User: The target is a BPTI/Kunitz inhibitor domain-containing protein from Cytophagia: MKKRTLSSAWLTAIIISLLSCEGSCPIPPNCALEPESGVCFAAFKRFYYDKKEKKCKEFTWGGCGGVVPFETLEACRDCECRK

The starting nanobody is: QVQLQESGGGLVQAGGSLRLSCAASGNTSGIVAMGWYRQAPGKEREFVAGISRGGSTGYADSVKGRFTISRDNAKNTVYLQMNSLKPEDTAVYYCAVKARRPNRPYFPDYYWGQGTQVTVSS

This is the structural model for those sequences.
């Protein structure tokens, strides 16, 4: 009785599919923004995504103008693709 | 580490004009914004105008259209042209500088001048 080995047909994309499980993480466009404190001299705690460290970090925002990627750490953490 | 020298204050009649100057010296390489605050007697210090190294500006609503901030980056000097002055503009005007820290670039240091008196008579 010949056992049909699917070991050659087991070259299916099944393993490739399993290895692709780290799929898409919808990244907010603000993840690419570099923070800027602006021209005002207040000291508000705001957040940005550091691409090199792959972590959200705090910066000081002056209260007007500049660039504020995220107002809360929670919003920034969507950039990290984890929970 | 940054020294600030204001000039141009004085006494002026309502409707008149003054131009304030502030020159920064010392360790100026990290300056990312310069601006002006003012403090009237018995009031808190309030923002007037600011300008970034790249030329972006911001103004308090009470001075929009009357005051213009400008900067000479080569001289590390900021100017405040004050037109259509009112008695309520009477205050001590302070130059302010925001400078990058080398080891914490997104947590700037703030430097303040000694202030220059502006008095607008009615």
């Amino acid at each position: 009785m010949k056992k049909r080995t699917l070991s050659s047909a087991w070259l299916t994309a099944i393993i490739i599919s399993l290895l692709s499980c780290e799929g898409s993480c919808p990244i907010p466009p603000n993840c690419a923004l570099e923070p800027e404190s602006g021209v005002c001299f207040a000291a508000f705690k705001r957040f940005y995504y550091d691409k090199k460290e792959k972590k959200c970090k705090e910066f000081t925002w002056g209260g007007c103008g500049g660039v504020v990627p995220f107002e809360t750490l929670e919003a920034c953490r969507d950039c990290e693709c984890r929970k | 580490q940054v020294q600030l020298q204001e000039s141009g204050g004085g006494l002026v009649q309502a409707g008149g004009s003054l131009r304030l100057s502030c020159a920064a010296s010392g360790n100026t390489s990290g300056i990312v914004a310069m601006g002006w605050y003012r403090q009237a007697p018995g009031k808190e210090r309030e923002f007037v105008a600011g300008i970034s190294r790249g030329g972006s500006t911001g103004y308090a609503d009470s001075v929009k259209g009357r005051f213009t901030i400008s900067r000479d980056n080569a001289k590390n000097t900021v100017y405040l042209q004050m037109n259509s002055l009112k008695p309520e503009d009477t205050a001590v005007y302070y130059c302010a500088v925001k400078a990058r820290r080398p080891n914490r670039p997104y947590f700037p240091d703030y430097y303040w001048g000694q202030g220059t008196q502006v008095t607008v008579s009615s």

How does it sit?

Expert: Every structure and binding outcome here is predicted, not measured. Numbering runs sequentially along each chain, not by an antibody scheme.

The nanobody's framework Tyr37 and CDR3 Ala96, Lys98 and Tyr110 surround Phe41 in a target loop, while framework Phe47 rests on target Cys40. Further along CDR3, Tyr106, Phe107 and Pro108 lie against the target strand spanning Glu58 to Thr60.

User: What happens with Val97 to Ile, Tyr106 to Asp and Tyr110 to Asp in CDR3?

Expert: Predicted affinity falls, and the pose becomes uncertain. Val97 only grazes the target, but Tyr106 hydrogen-bonds to target Glu34 and packs against Pro35, Tyr48 and Phe59. Aspartates probably cannot replace the tyrosines' ring packing, and Asp106 may repel Glu34.

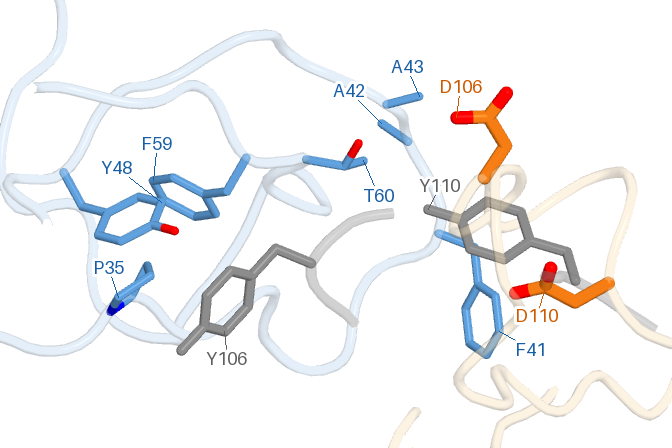
Tyr106 to Asp and Tyr110 to Asp, overlaid on the earlier pose near target Phe41 and Phe59, with old side chains gray, new orange and target residues blue. Only one of the repeated predictions is pictured each time, with dashes for its possible hydrogen bonds; the discussion ignores those that don't recur across predictions.

User: And Gly58 to Tyr in CDR2, with Tyr106 to Ile?

Expert: The modelled interaction gets weaker, with no reliable pose. Isoleucine cannot make Tyr106's side-chain hydrogen bond, and a ring at 58 may crowd target Val39.

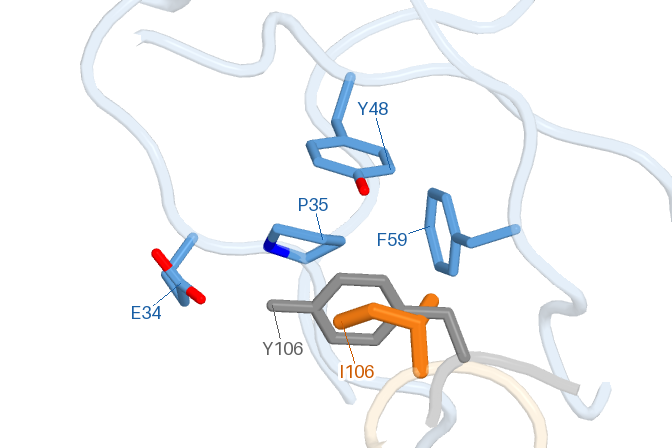
Tyr106 to Ile near target Glu34 and Phe59.

User: Ser52 to Lys in CDR2, with Lys98 to Tyr and Tyr110 to Asn?

Expert: This is predicted to impair binding, and placement is unclear. Ser52 is marginal, but Lys98 hydrogen-bonds to target Ser37 and the backbone of Gly38 and Cys40, a network tyrosine is unlikely to reproduce.

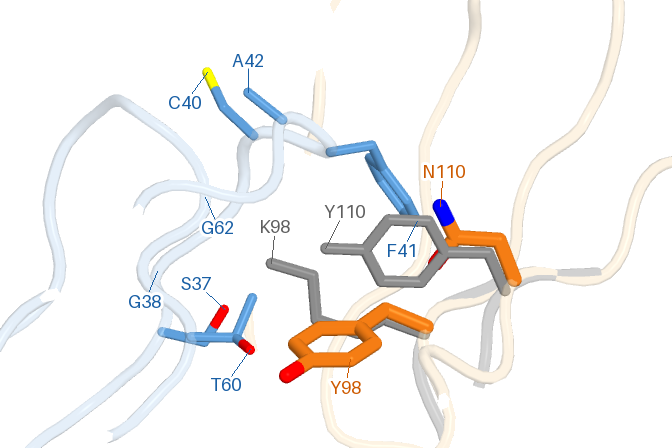
Lys98 to Tyr and Tyr110 to Asn, overlaid on the earlier pose near target Ser37 and Phe41.

User: Gly50 to Val and Ile51 to Ala, both in CDR2?

Expert: The calculation disfavors them and settles on no pose. Both original residues merely brush target Val39, so contacts explain little.

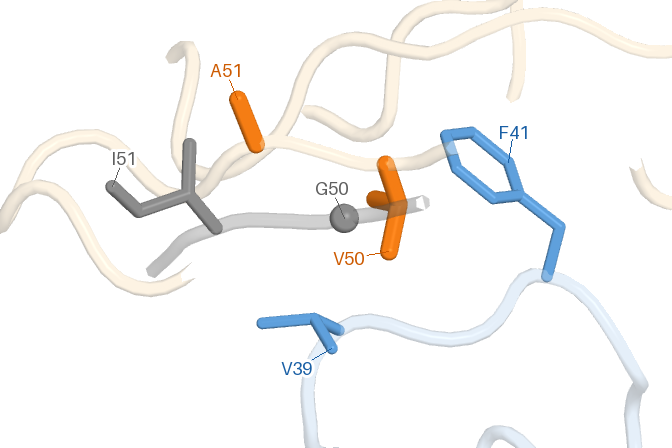
Gly50 to Val and Ile51 to Ala near target Val39.

User: Ser56 to Arg in CDR2, with Ala96 to Ile and Tyr110 to Phe?

Expert: Predicted affinity rises, making this design the current lead. Arg56 trades slight contact with target Val39 for a salt bridge to Glu36. Ile96 and Phe110 still pack on target Phe41, now joined by the binder's Ala33 and Phe47. Hydrogen bonds from 110 and Tyr37 to the target backbone disappear. The new charge pair and a snugger nonpolar pocket may outweigh them.

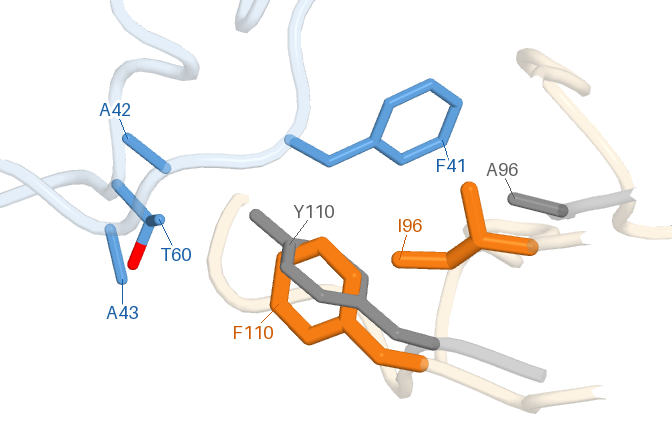
Tyr110 to Phe and Ala96 to Ile around target Phe41.

User: Arg56 to Ser, Lys98 to Leu and Phe110 to Gln?

Expert: The modelled interaction gets much weaker, without a dependable pose. These replacements remove the salt bridge partner, lysine's hydrogen-bonding tip and a ring beside target Phe41; any could matter.

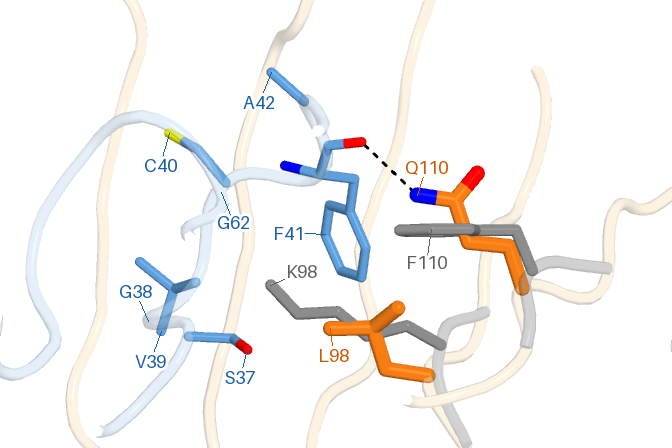
Lys98 to Leu and Phe110 to Gln near target Ser37 and Phe41.

User: Tyr106 to Gly, with Phe110 to Tyr?

Expert: Predicted affinity falls sharply, and docking is uncertain. The starting design accommodates Tyr110, so suspicion rests on Gly106, which has no side chain to cover target Pro35, Tyr48 and Phe59.

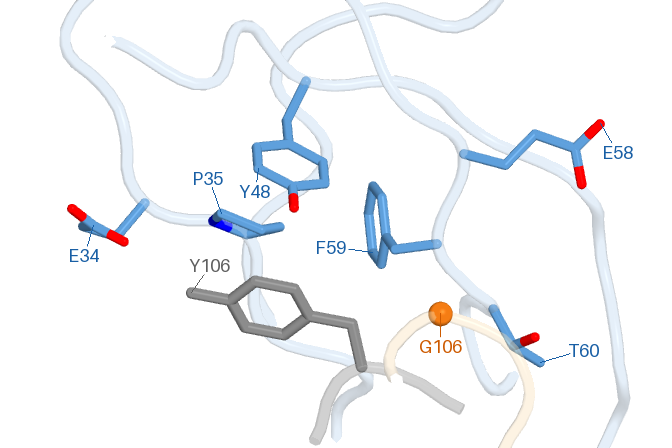
Tyr106 to Gly near target Pro35, Tyr48 and Phe59.

User: Gly35 to Arg in CDR1, with Gly50 to Ala and Gly58 to Arg?

Expert: These are strongly disfavored by the calculation, which finds no convincing pose. The glycines lie close to target Val39 or Phe41 and may leave room that larger residues block.

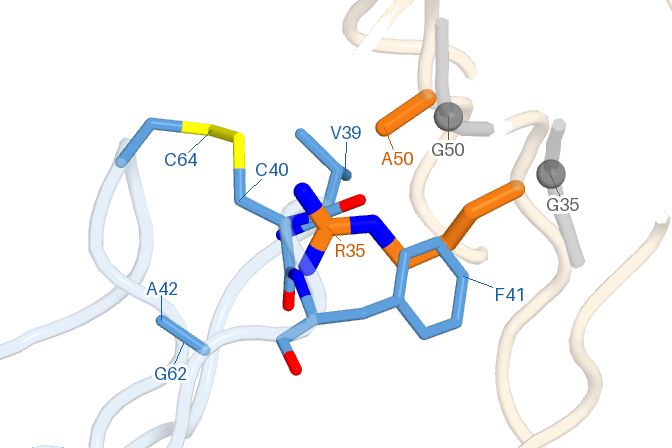
Gly35 to Arg and Gly50 to Ala, overlaid on the earlier pose near target Val39 and Phe41.

User: Gly58 to Ala and Lys98 to Leu?

Expert: The pair is predicted to impair binding, leaving the pose unresolved. Leucine could pack on target Phe41 but cannot supply lysine's hydrogen bonds; Ala58 may also contribute.

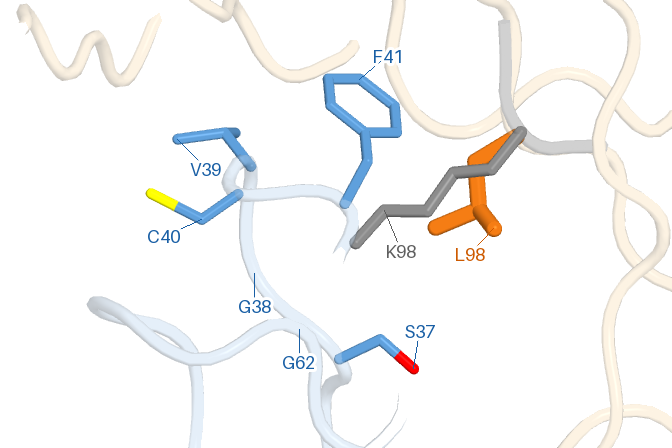
Lys98 to Leu near target Ser37, Gly38 and Cys40.

User: Val97 to Thr, Tyr106 to Lys and Phe107 to Trp?

Expert: Predicted affinity drops steeply, with no trustworthy pose. Lysine probably covers Tyr106's nonpolar patch poorly, and tryptophan may be too bulky where Phe107 meets target Glu58 and Phe59.

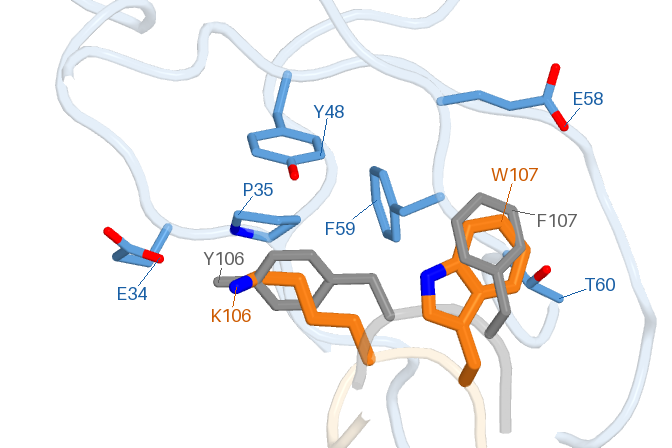
Tyr106 to Lys and Phe107 to Trp near target Glu58 and Phe59.

User: Phe107 to Ile and Pro108 to Met?

Expert: The modelled interaction gets much stronger, and this becomes the current lead. Ile107 keeps the packing on target Glu58 and Phe59. Met108 still touches target Thr60 and adds a backbone hydrogen bond to it, plausibly because proline lacks the necessary NH. The binder's Phe110 also gains contact with target Ala43 and Thr60.

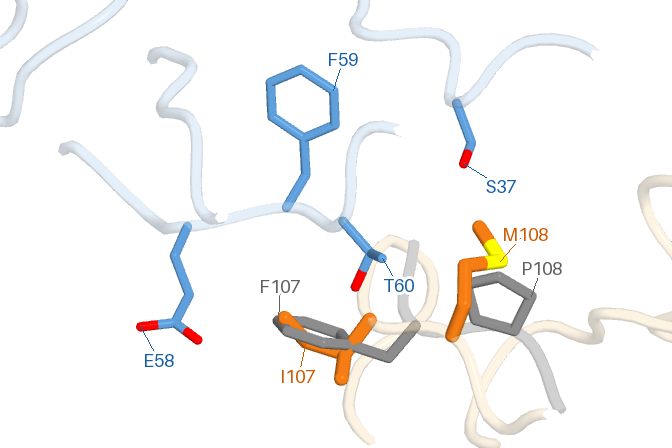
Phe107 to Ile and Pro108 to Met along target Glu58 to Thr60.

User: Arg56 to Thr, Ile96 to Ala and Ile107 to Leu?

Expert: They are predicted to impair binding greatly. Leu107 keeps the same partners, but the salt bridge goes. Ala96 still touches target Phe41, while the binder's Ala33 and Phe47 no longer do, suggesting a looser pocket even though Tyr37 regains its hydrogen bond.

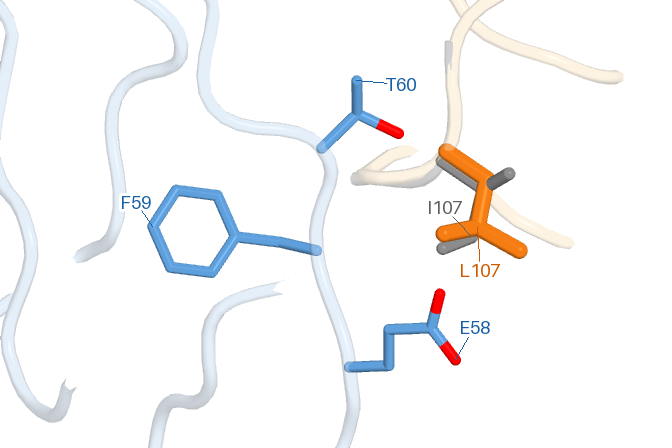
Ile107 to Leu beside target Glu58 and Phe59.

User: Ala33 to Thr in CDR1, and Asp109 to Ser in CDR3?

Expert: Predicted affinity is essentially unchanged, so the current lead stays. Thr33 keeps contact with target Phe41, adds Val39 and hydrogen-bonds to Gly38's backbone, without net benefit here. Position 109 makes no lasting contact either way.

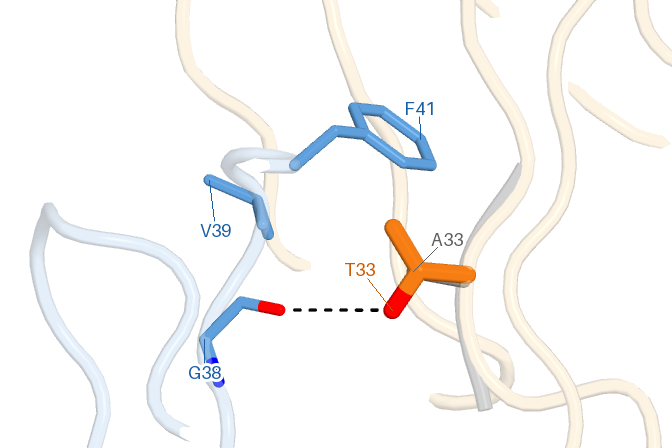
Ala33 to Thr near target Gly38, Val39 and Phe41.

User: Ile96 to Ala and Met108 to Leu?

Expert: The calculation strongly disfavors this design. Both positions keep their contacts and Tyr37's hydrogen bond returns, so the loss has no obvious explanation. Alanine may underfill the space beside target Phe41.

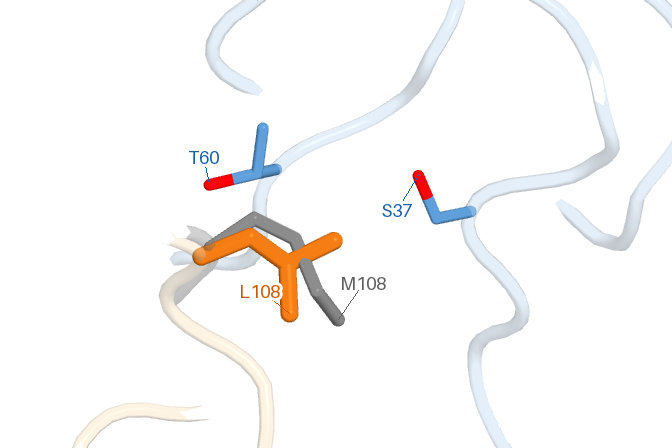
Met108 to Leu near target Ser37 and Thr60.

User: Ala33 to Thr, Ile96 to Ala and Ile107 to Leu?

Expert: The modelled interaction gets far weaker. Thr33 and Tyr37 gain hydrogen bonds and Leu107 keeps its partners, but the binder's Phe47 loses target Phe41. Every return to Ala96 accompanies a large predicted loss, though none tests it alone.

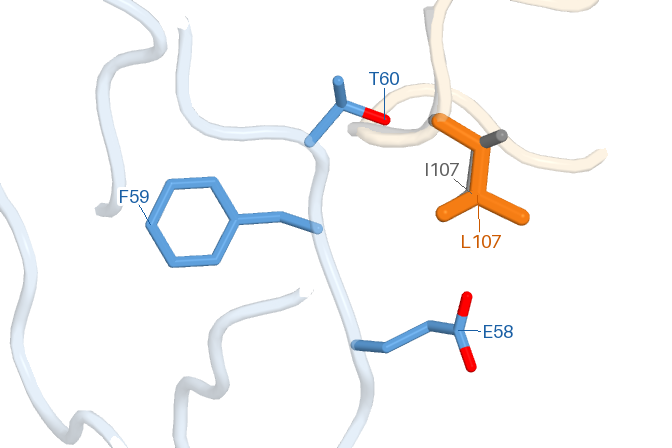
Ile107 to Leu near target Glu58 to Thr60.

User: Ala33 to Thr, with Ala99 to Gly and Arg104 to Asp in CDR3?

Expert: This is predicted to improve binding and becomes the current lead. Thr33 again reaches target Gly38 and Val39, while 99 has no steady contact before or after. Arg104 skims target Glu58, whereas Asp104 skims Lys57. Since Thr33 with Ser109 is neutral, loop flexibility or charge may contribute, but the contacts cannot say.

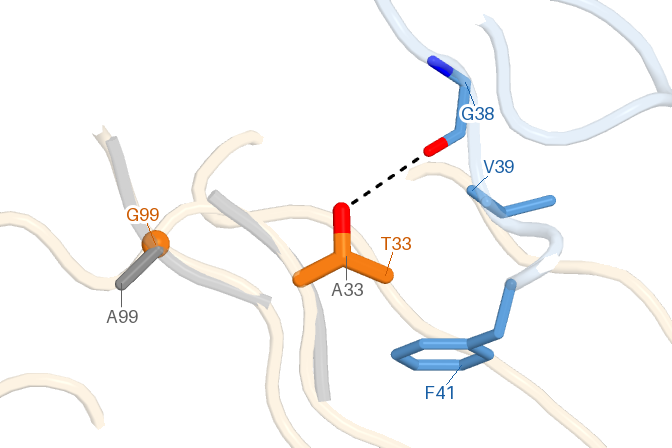
Ala33 to Thr and Ala99 to Gly, with target Gly38, Val39 and Phe41.

User: Thr33 to Ile and Tyr106 to Met?

Expert: Predicted affinity falls a long way. Most packing survives, as does 106's backbone pairing with target Thr60. Without the hydroxyls, however, hydrogen bonds to target Gly38 and Glu34 vanish, a likely cost. The binder's Met108 also loses contact with target Ser37.

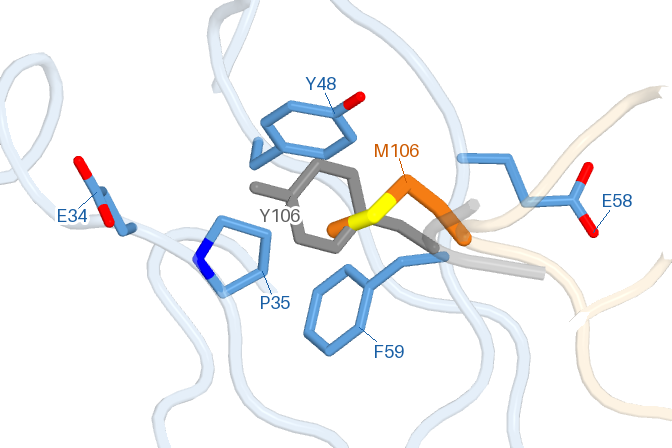
Tyr106 to Met near target Glu34 and Phe59.

User: Gly58 to Asp and Phe110 to Met?

Expert: The modelled interaction gets weaker. Asp58 presses on target Val39, placing charge against a nonpolar residue. Met110 keeps target Phe41 but loses Ala43 and Thr60, suggesting that the ring spans this surface better.

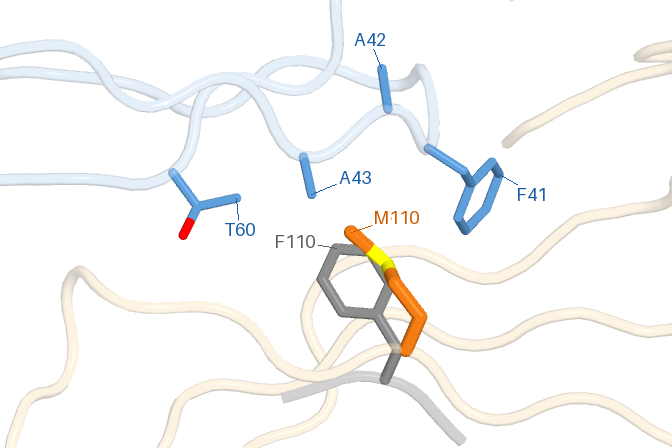
Phe110 to Met near target Phe41, Ala43 and Thr60.

User: Which design is best overall?

Expert: The current lead, confidently posed and with much higher predicted affinity than the start, carries Thr33, Arg56, Ile96, Gly99, Asp104, Ile107, Met108 and Phe110: QVQLQESGGGLVQAGGSLRLSCAASGNTSGIVTMGWYRQAPGKEREFVAGISRGGRTGYADSVKGRFTISRDNAKNTVYLQMNSLKPEDTAVYYCIVKGRRPNDPYIMDFYWGQGTQVTVSS

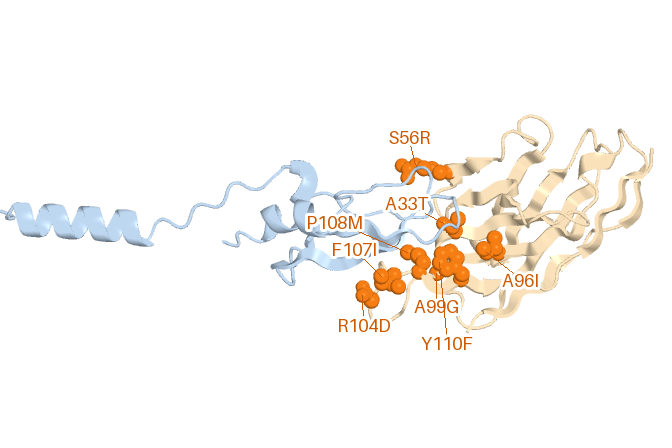
The final complex, target pale blue and binder pale orange, with changed side chains as orange spheres.

User: What does this target want from a binder?

Expert: The predictions favor enclosing target Phe41 with bulky nonpolar Ile96 and aromatic Tyr37, Phe47 and Phe110. Around that pocket, they favor Lys98 and Thr33 hydrogen-bonding to the target loop, and positively charged Arg56 opposite target Glu36.

Along the target strand, they favor Tyr106 for both its ring and hydroxyl, nonpolar Ile107, and Met108 with its free backbone NH.

Designs that shrink 96, replace Lys98 or Tyr106, remove the ring at 110 or enlarge glycines 35, 50 and 58 are disfavored. Because replacements come in combinations, each individual preference remains an inference.